Mutating a minibinder against an E. coli Rpn family nuclease

The target, an Rpn family recombination-promoting nuclease/putative transposase from Escherichia coli: MSRKKDKNTPTPHDAAFRAFMASPEVARDFVSLHLPEEYRQLCELSTLRLEPCTFVDQDLKQYACDALFSMKTVSSEDGYVYCLVEHQSTENAFMAFRMLRYAVAAMQRHFEQHKVLPLVIPM

The starting 83-residue minibinder: GEYERYFKDGRLYLNVKDDDNDIRLIFDLLNREEVEVVVVDPDNSFEIVIYADDDGMSVRLKDLNTGETYEMSVDDFLELLEQ

Modelled complex:
């Protein structure tokens, strides 16, 4: 049986990034490094969770960012911050709109569950 | 391509530039009741407000060149971004 060619094979860098982010300690360090201090102080890092990063559109097609994390705020039971991670592609066309699309999709999913808008920070 | 991310005065700036694109997203992180994003590209500038009310989440989009505003569901907005 001949082997089919895989035109969308992830690079080693992509695989290493995803493996690192699966570790809660690494994810917390990454988030802590990349959030500005004023926002980091508002987040309860111990509540950091890896969220599903796959979304489904109205046509039931799937799309995904590289990683999505959530944290509660320190001051409110209903306060949430999401960190949205997406790698840069070499072609970068429409990357800004992909980031916006993912951010809004994350807001929608959170609102469906909690009935409040979260803060979503693309990283 | 070129990609720049920075925080300033409670806003997140995402600048993306390549041969065909020069796009700036500005997320206003200080608004607790609405999420405002400004999209700037070579031909257009849009203000996008994501908000929630008793009917659910909605999107208000304003073309900053013409002053025209549009209201749509989040699902319709996400579909628009796929194009």
């Amino acid at each position: 049986m001949s082997r089919k060619k895989d035109k969308n094979t992830p690079t080693p860098h992509d695989a290493a990034f995803r493996a690192f982010m699966a570790s809660p300690e690494v994810a917390r360090d990454f988030v802590s490094l990349h959030l500005p201090e004023e926002y980091r102080q508002l987040c309860e890092l111990s509540t950091l969770r890896l969220e599903p990063c796959t979304f489904v559109d109205q046509d039931l097609k799937q799309y995904a960012c590289d990683a999505l994390f959530s944290m509660k705020t320190v001051s409110s039971e209903d306060g949430y911050v999401y960190c949205l991670v997406e790698h840069q592609s070499t072609e970068n066309a429409f990357m800004a709109f992909r980031m916006l699309r993912y951010a809004v999709a994350a807001m929608q999913r959170h609102f469906e569950q909690h009935k409040v808008l979260p803060l979503v920070i693309p990283m | 391509g070129e990609y720049e991310r920075y925080f300033k005065d409670g806003r997140l700036y995402l600048n993306v530039k390549d041969d065909d694109n020069d796009i700036r997203l500005i997320f206003d992180l200080l608004n607790r009741e609405e999420v405002e994003v400004v999209v700037v590209d070579p031909d257009n500038s849009f203000e996008i407000v994501i908000y929630a009310d008793d009917d659910g989440m909605s999107v208000r989009l304003k073309d900053l060149n013409t002053g025209e505003t549009y209201e749509m569901s989040v699902d319709d907005f996400l579909e628009l971004l796929e194009q």

The site includes a helical stretch of the target from M95 to F111, a hydrophobic strand from L119 to M123, and patches around Y39 and Q58. The binder meets it with a sheet and a helix. All structures and outcomes here are computed predictions, untested by experiment. Each variant mutates the template, meaning the best binder so far, and its mutations carry forward only if it improves on that template.

Does E82A damage predicted binding to the target?

Result: It doesn't; modelled binding improves, and this variant becomes the template. On the binder's helix, E82 forms a salt bridge with target R101 but lies near the negative target D57. Alanine only grazes target K4 and R101, so relief from repulsion seems to outweigh the lost bridge.

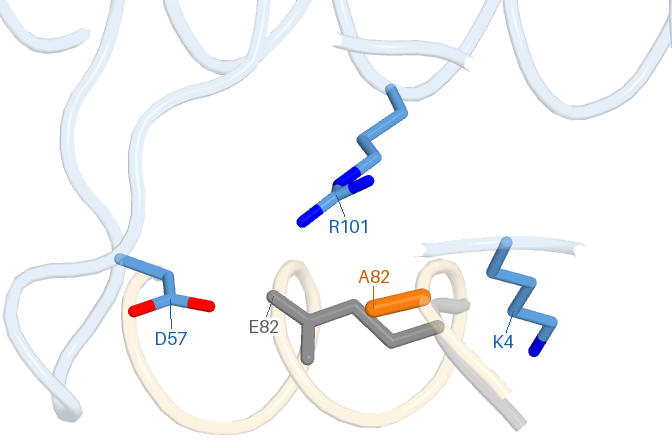
E82A near target K4, D57 and R101, with the old side chain gray, the new one orange and target residues blue. The close-ups each come from a single predicted structure, whose polar contacts are dashed; the text counts only contacts that most of the models share.

Does L78M reduce the binder's affinity?

Result: Yes, predicted affinity decreases. Both side chains reach from the helix to target R101, V104 and A105, so these contacts leave the loss unexplained.

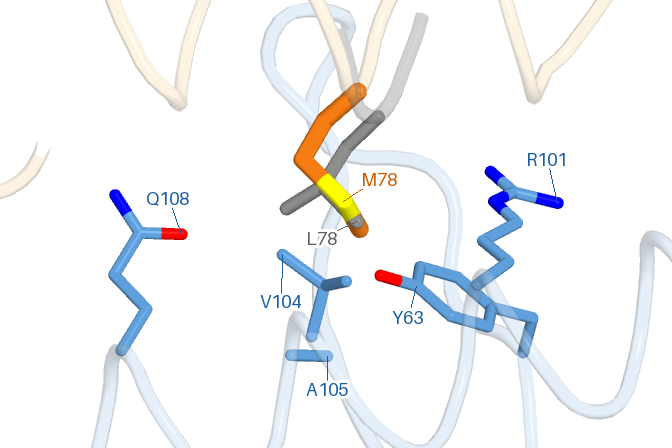
L78M with target Y63, R101, V104, A105 and Q108.

What do F27H, D75S and L81M together mean for target engagement?

Result: Much weaker engagement is predicted. In the binder's third strand, H27 trades phenylalanine's packing against target L100 and P122 for contact with L119 and a hydrogen bond to the V120 backbone. On the helix, S75 keeps its partners and M81 adds target F97. A polar ring in a hydrophobic patch may be costly, but no mutation is isolated.

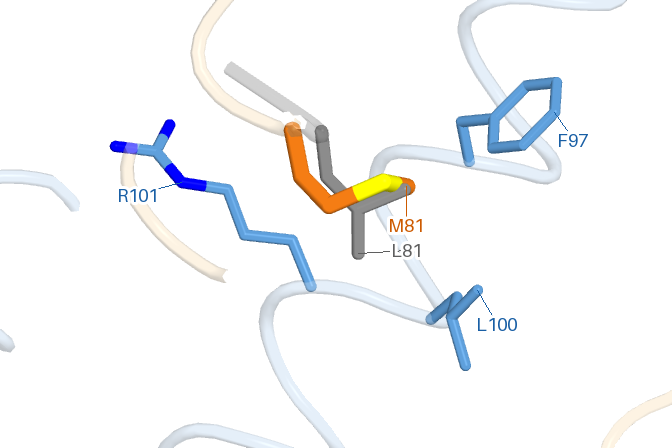
L81M with target F97, L100 and R101.

Is binding gained or reduced with L12P and I23V?

Result: Reduced, by prediction. Binder position 12, in the second strand, switches from target P122 to Y39, and position 23, in the third, from target F97 to A96. Proline often disrupts strands and valine has less reach, so either could contribute.

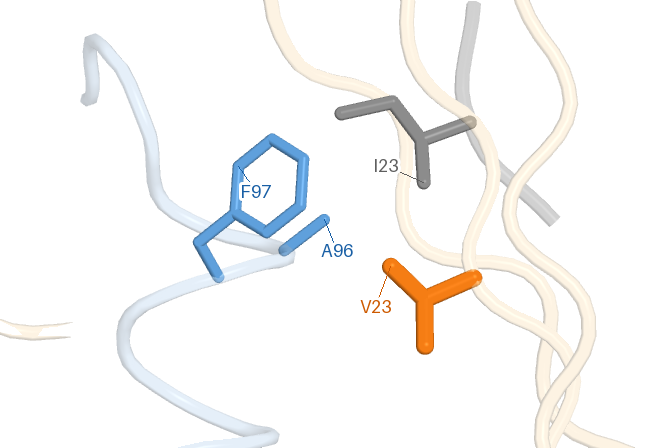
I23V near target A96 and F97, with the old binder overlaid on the new pose.

Does the variant with V35I, V39I and E79R enhance binding?

Result: No, it reduces computed binding. In the binder's fourth strand, I35 adds target L117 while I39 loses target F97. On the helix, R79 hydrogen-bonds to target Q58 as binder D75 loses its backbone bond there. Their effects cannot be separated here.

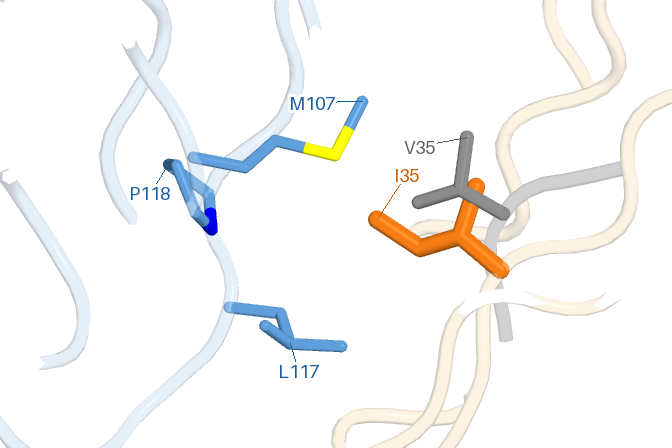
V35I with target M107, L117 and P118.

Does the variant with G1M and R5Y gain or lose affinity against the template?

Result: It loses predicted affinity. The binder's previously free tip now reaches target Q88, M95 and M99. In the first strand, Y5 exchanges target H34 and M123 for P36, Y39, I121 and a hydrogen bond to the P122 backbone. The pose shifts, and binder Y3 and L12 leave target M95 and P122 respectively, perhaps offsetting the new contacts.

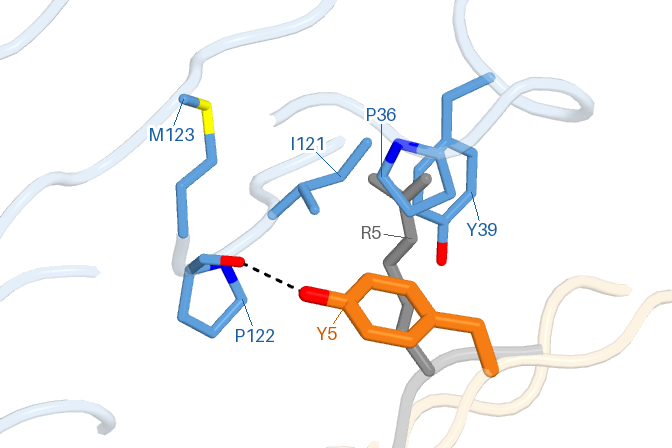
R5Y near target P36, Y39, I121, P122 and M123, with the old binder overlaid on the new pose.

Do I23V and V74L damage binding?

Result: They do; modelled binding suffers greatly. Binder V23 adds target A96, and L74 on the helix adds target V104. However, binder I50, D75 and L78 lose packing against target V104, Q58 and R101 respectively, suggesting that the larger leucine may crowd its neighbours.

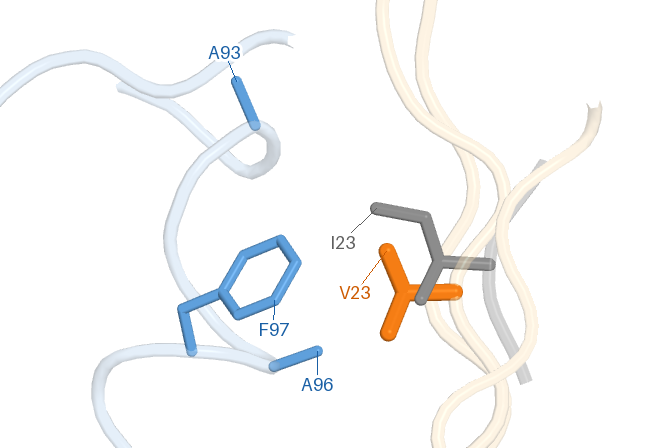
I23V with target A93, A96 and F97.

Does F27M reduce affinity?

Result: No, predicted affinity seems steady. Methionine only brushes target L100 and A103, where phenylalanine rests against L100 and P122. The ring appears dispensable when its replacement is hydrophobic.

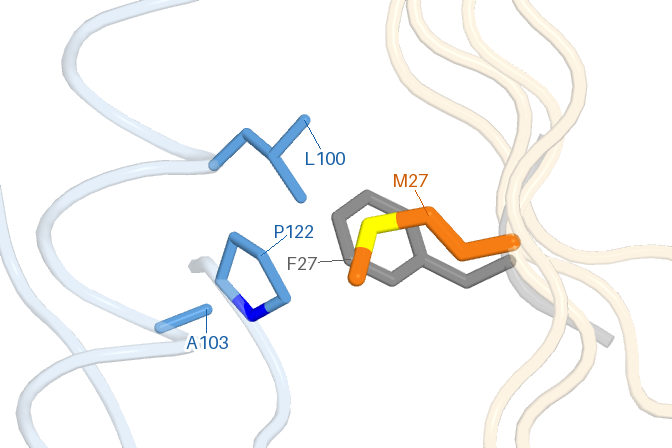
F27M with target L100, A103 and P122.

How do G1S, L29I and A82Y affect engagement?

Result: Far weaker engagement is expected. Binder S1 hydrogen-bonds to target Q88, and Y82 leans on target R101. Meanwhile, binder loop residue I29 loses target L119, and binder Y3 loses target M95. The lost hydrophobic packing may matter more than the additions.

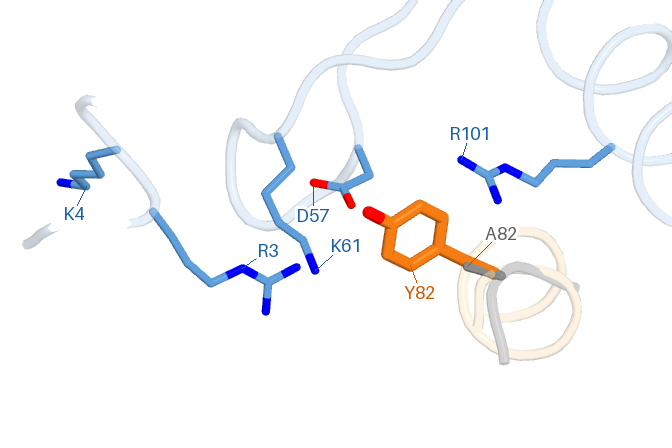
A82Y with target R3, K4, D57, K61 and R101.

Is binding gained or reduced with D75R?

Result: Predicted binding is reduced. The helix's aspartate hydrogen-bonds to target Q108 and has a backbone bond with target Q58, whereas arginine scarcely reaches Q108. Losing these polar links is the likely cost.

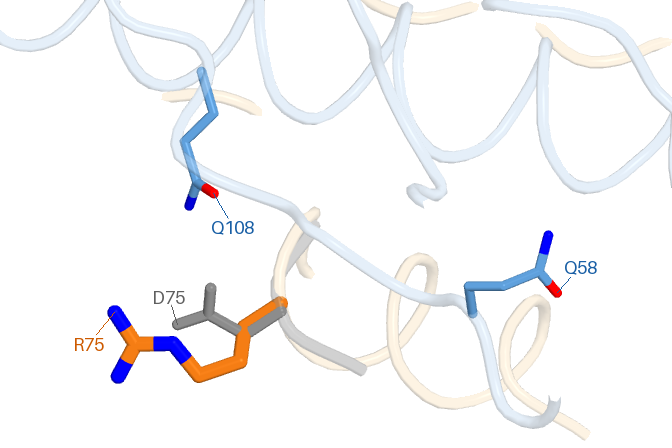
D75R with target Q58 and Q108.

Does the variant with Y3L, Y51F and L81F enhance binding?

Result: No, it sharply reduces modelled binding. Binder strand positions 3 and 51 keep their partners, target Q88 and M95 for the former and, marginally, L117 for the latter. Binder F81 adds target F97. The contacts do not explain the drop.

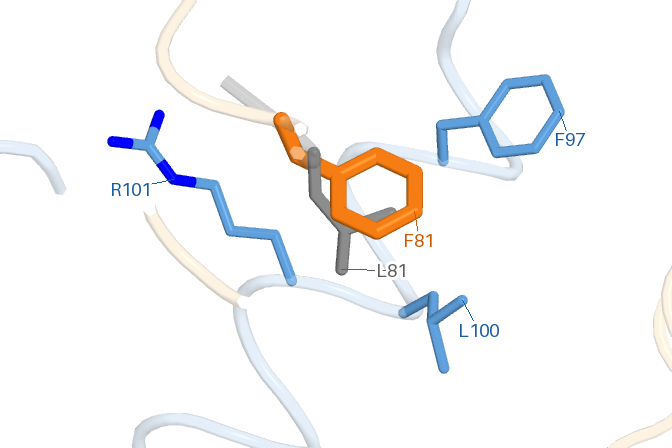
L81F with target F97, L100 and R101.

Does the I50S variant gain or lose affinity?

Result: It loses computed affinity. Isoleucine in the binder's fifth strand spans target V104 and M107, while serine reaches only M107. A small polar side chain probably covers this hydrophobic surface poorly.

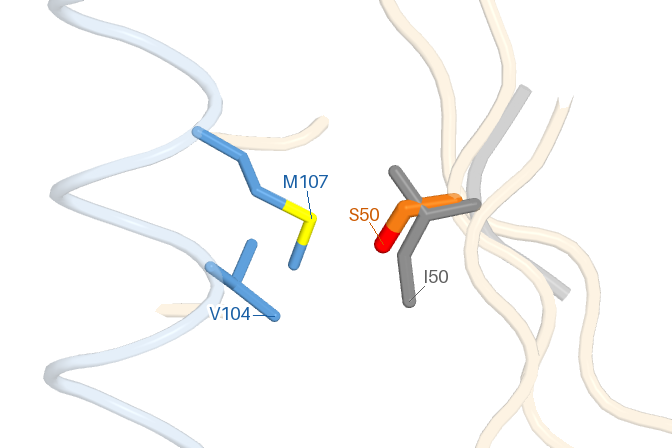
I50S with target V104 and M107.

Do Y3H, I23Q and I50V damage binding?

Result: They do; predicted binding suffers. Binder H3 swaps target Q88 for N92, and Q23 sets a polar group beside target F97. Binder V50 loses target V104, echoing serine, though any of the mutations could be responsible.

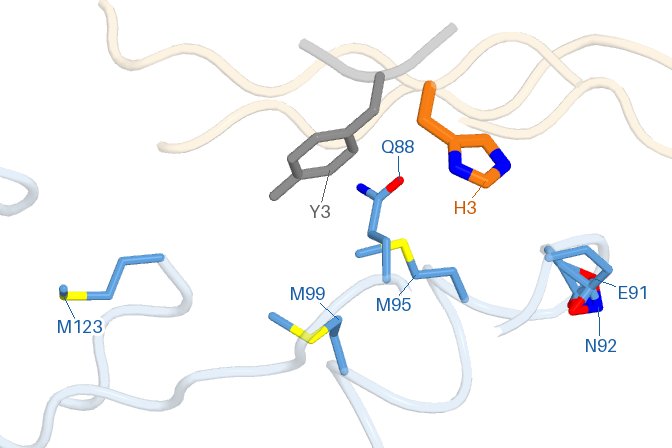
Y3H with target Q88, E91, N92, M95, M99 and M123.

Do Y3V, V35L and I50F reduce affinity?

Result: Yes, modelled affinity decreases. Binder V3 loses target Q88, L35 keeps target M107, and F50 trades target M107 for L100. Binder F77 and L78 also lose some packing, hinting that extra bulk fits poorly nearby.

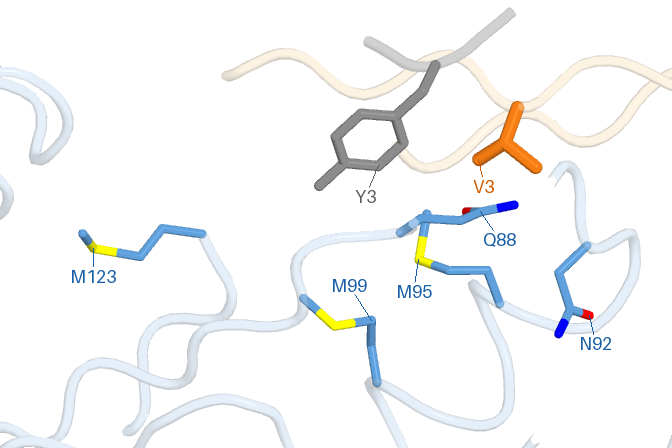
Y3V with target Q88, N92, M95, M99 and M123.

What is the consequence of R5Y and L14I for engagement?

Result: Stronger engagement is predicted, and this variant becomes the template. The pose shifts as binder Y5 again meets target P36, Y39, I121 and the P122 backbone. In the second strand, I14 keeps target P122 and adds Y39 and I121, while binder Y6 gains a backbone hydrogen bond to target Y39. Since R5Y fares worse alongside G1M, the accompanying mutation evidently matters.

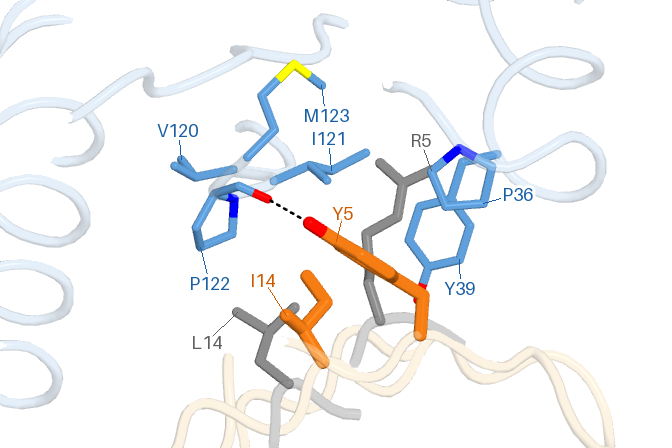
R5Y and L14I near target P36, Y39 and V120 to M123, with the old binder overlaid on the new pose.

Is binding gained or reduced with G56A?

Result: Neither; computed binding is about the same, and the template stays. Either residue in the binder's sixth strand only skims target F111, so the added methyl probably has little to engage.

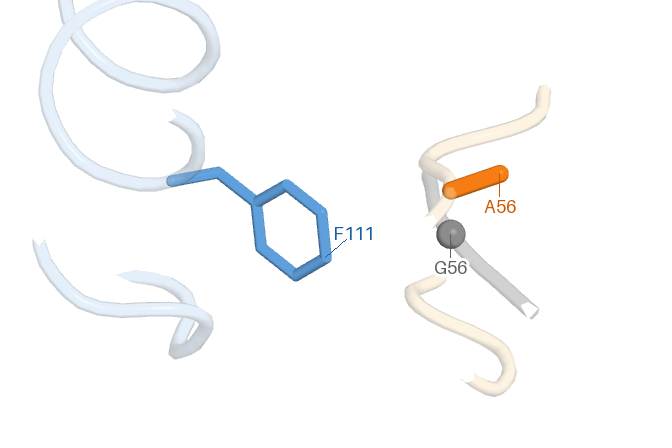
G56A with target F111.

Does the variant with Y6G, Y13L and E79R enhance binding?

Result: Yes, it enhances predicted binding and becomes the template. Binder strand positions 6 and 13 keep their backbone hydrogen bonds to target Y39 without their rings. Where glutamate hardly meets target Q58, R79 packs against it, hydrogen-bonds to it and forms a salt bridge with target D59. That bridge, absent from the earlier E79R variant, plausibly helps, although the mutations share the credit.

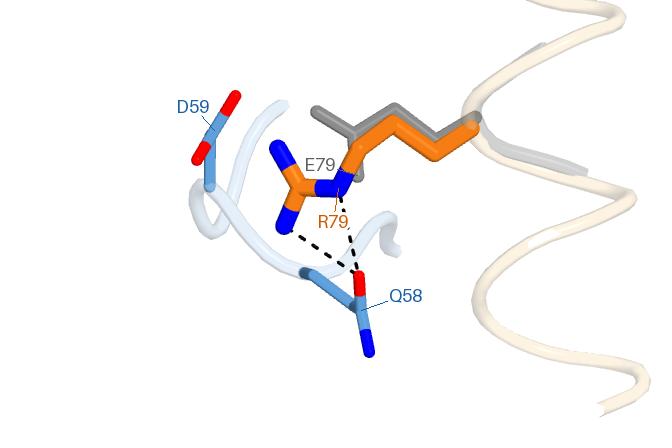
E79R with target Q58 and D59.

The best design carries R5Y, Y6G, Y13L, L14I, E79R and A82 in place of E82. Its interface is confidently modelled, and it is predicted to bind far better than the start.

Its sequence: GEYEYGFKDGRLLINVKDDDNDIRLIFDLLNREEVEVVVVDPDNSFEIVIYADDDGMSVRLKDLNTGETYEMSVDDFLRLLAQ

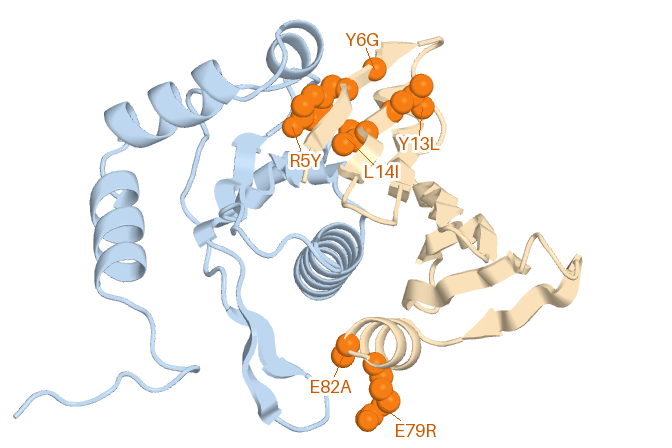
The final complex, with the target pale blue, the binder pale orange and mutated side chains as orange spheres.

The predictions favor a hydrophobic sheet with polar links at its edges. Binder Y3, Y5, I14 and V16 gather around target P122, while the backbone at binder positions 6 and 13 holds target Y39. Against the target's helix, they favor isoleucine at binder positions 23 and 50, valine at 74 and leucine at 78 and 81, though only 50 and 78 are tested alone. Binder M57 covers target M107 and F111, and position 27 accepts phenylalanine or methionine.

On the binder's helix, they favor a short hydrogen-bonding residue at 75 for target Q108, probably a positive charge at 79 for target D59, and a small neutral residue at 82. They argue against an acid near target D57, arginine at binder position 75 and serine at 50, and more tentatively against strand prolines, other polar residues in the hydrophobic face, and extra bulk at 50, 74, 81 or 82.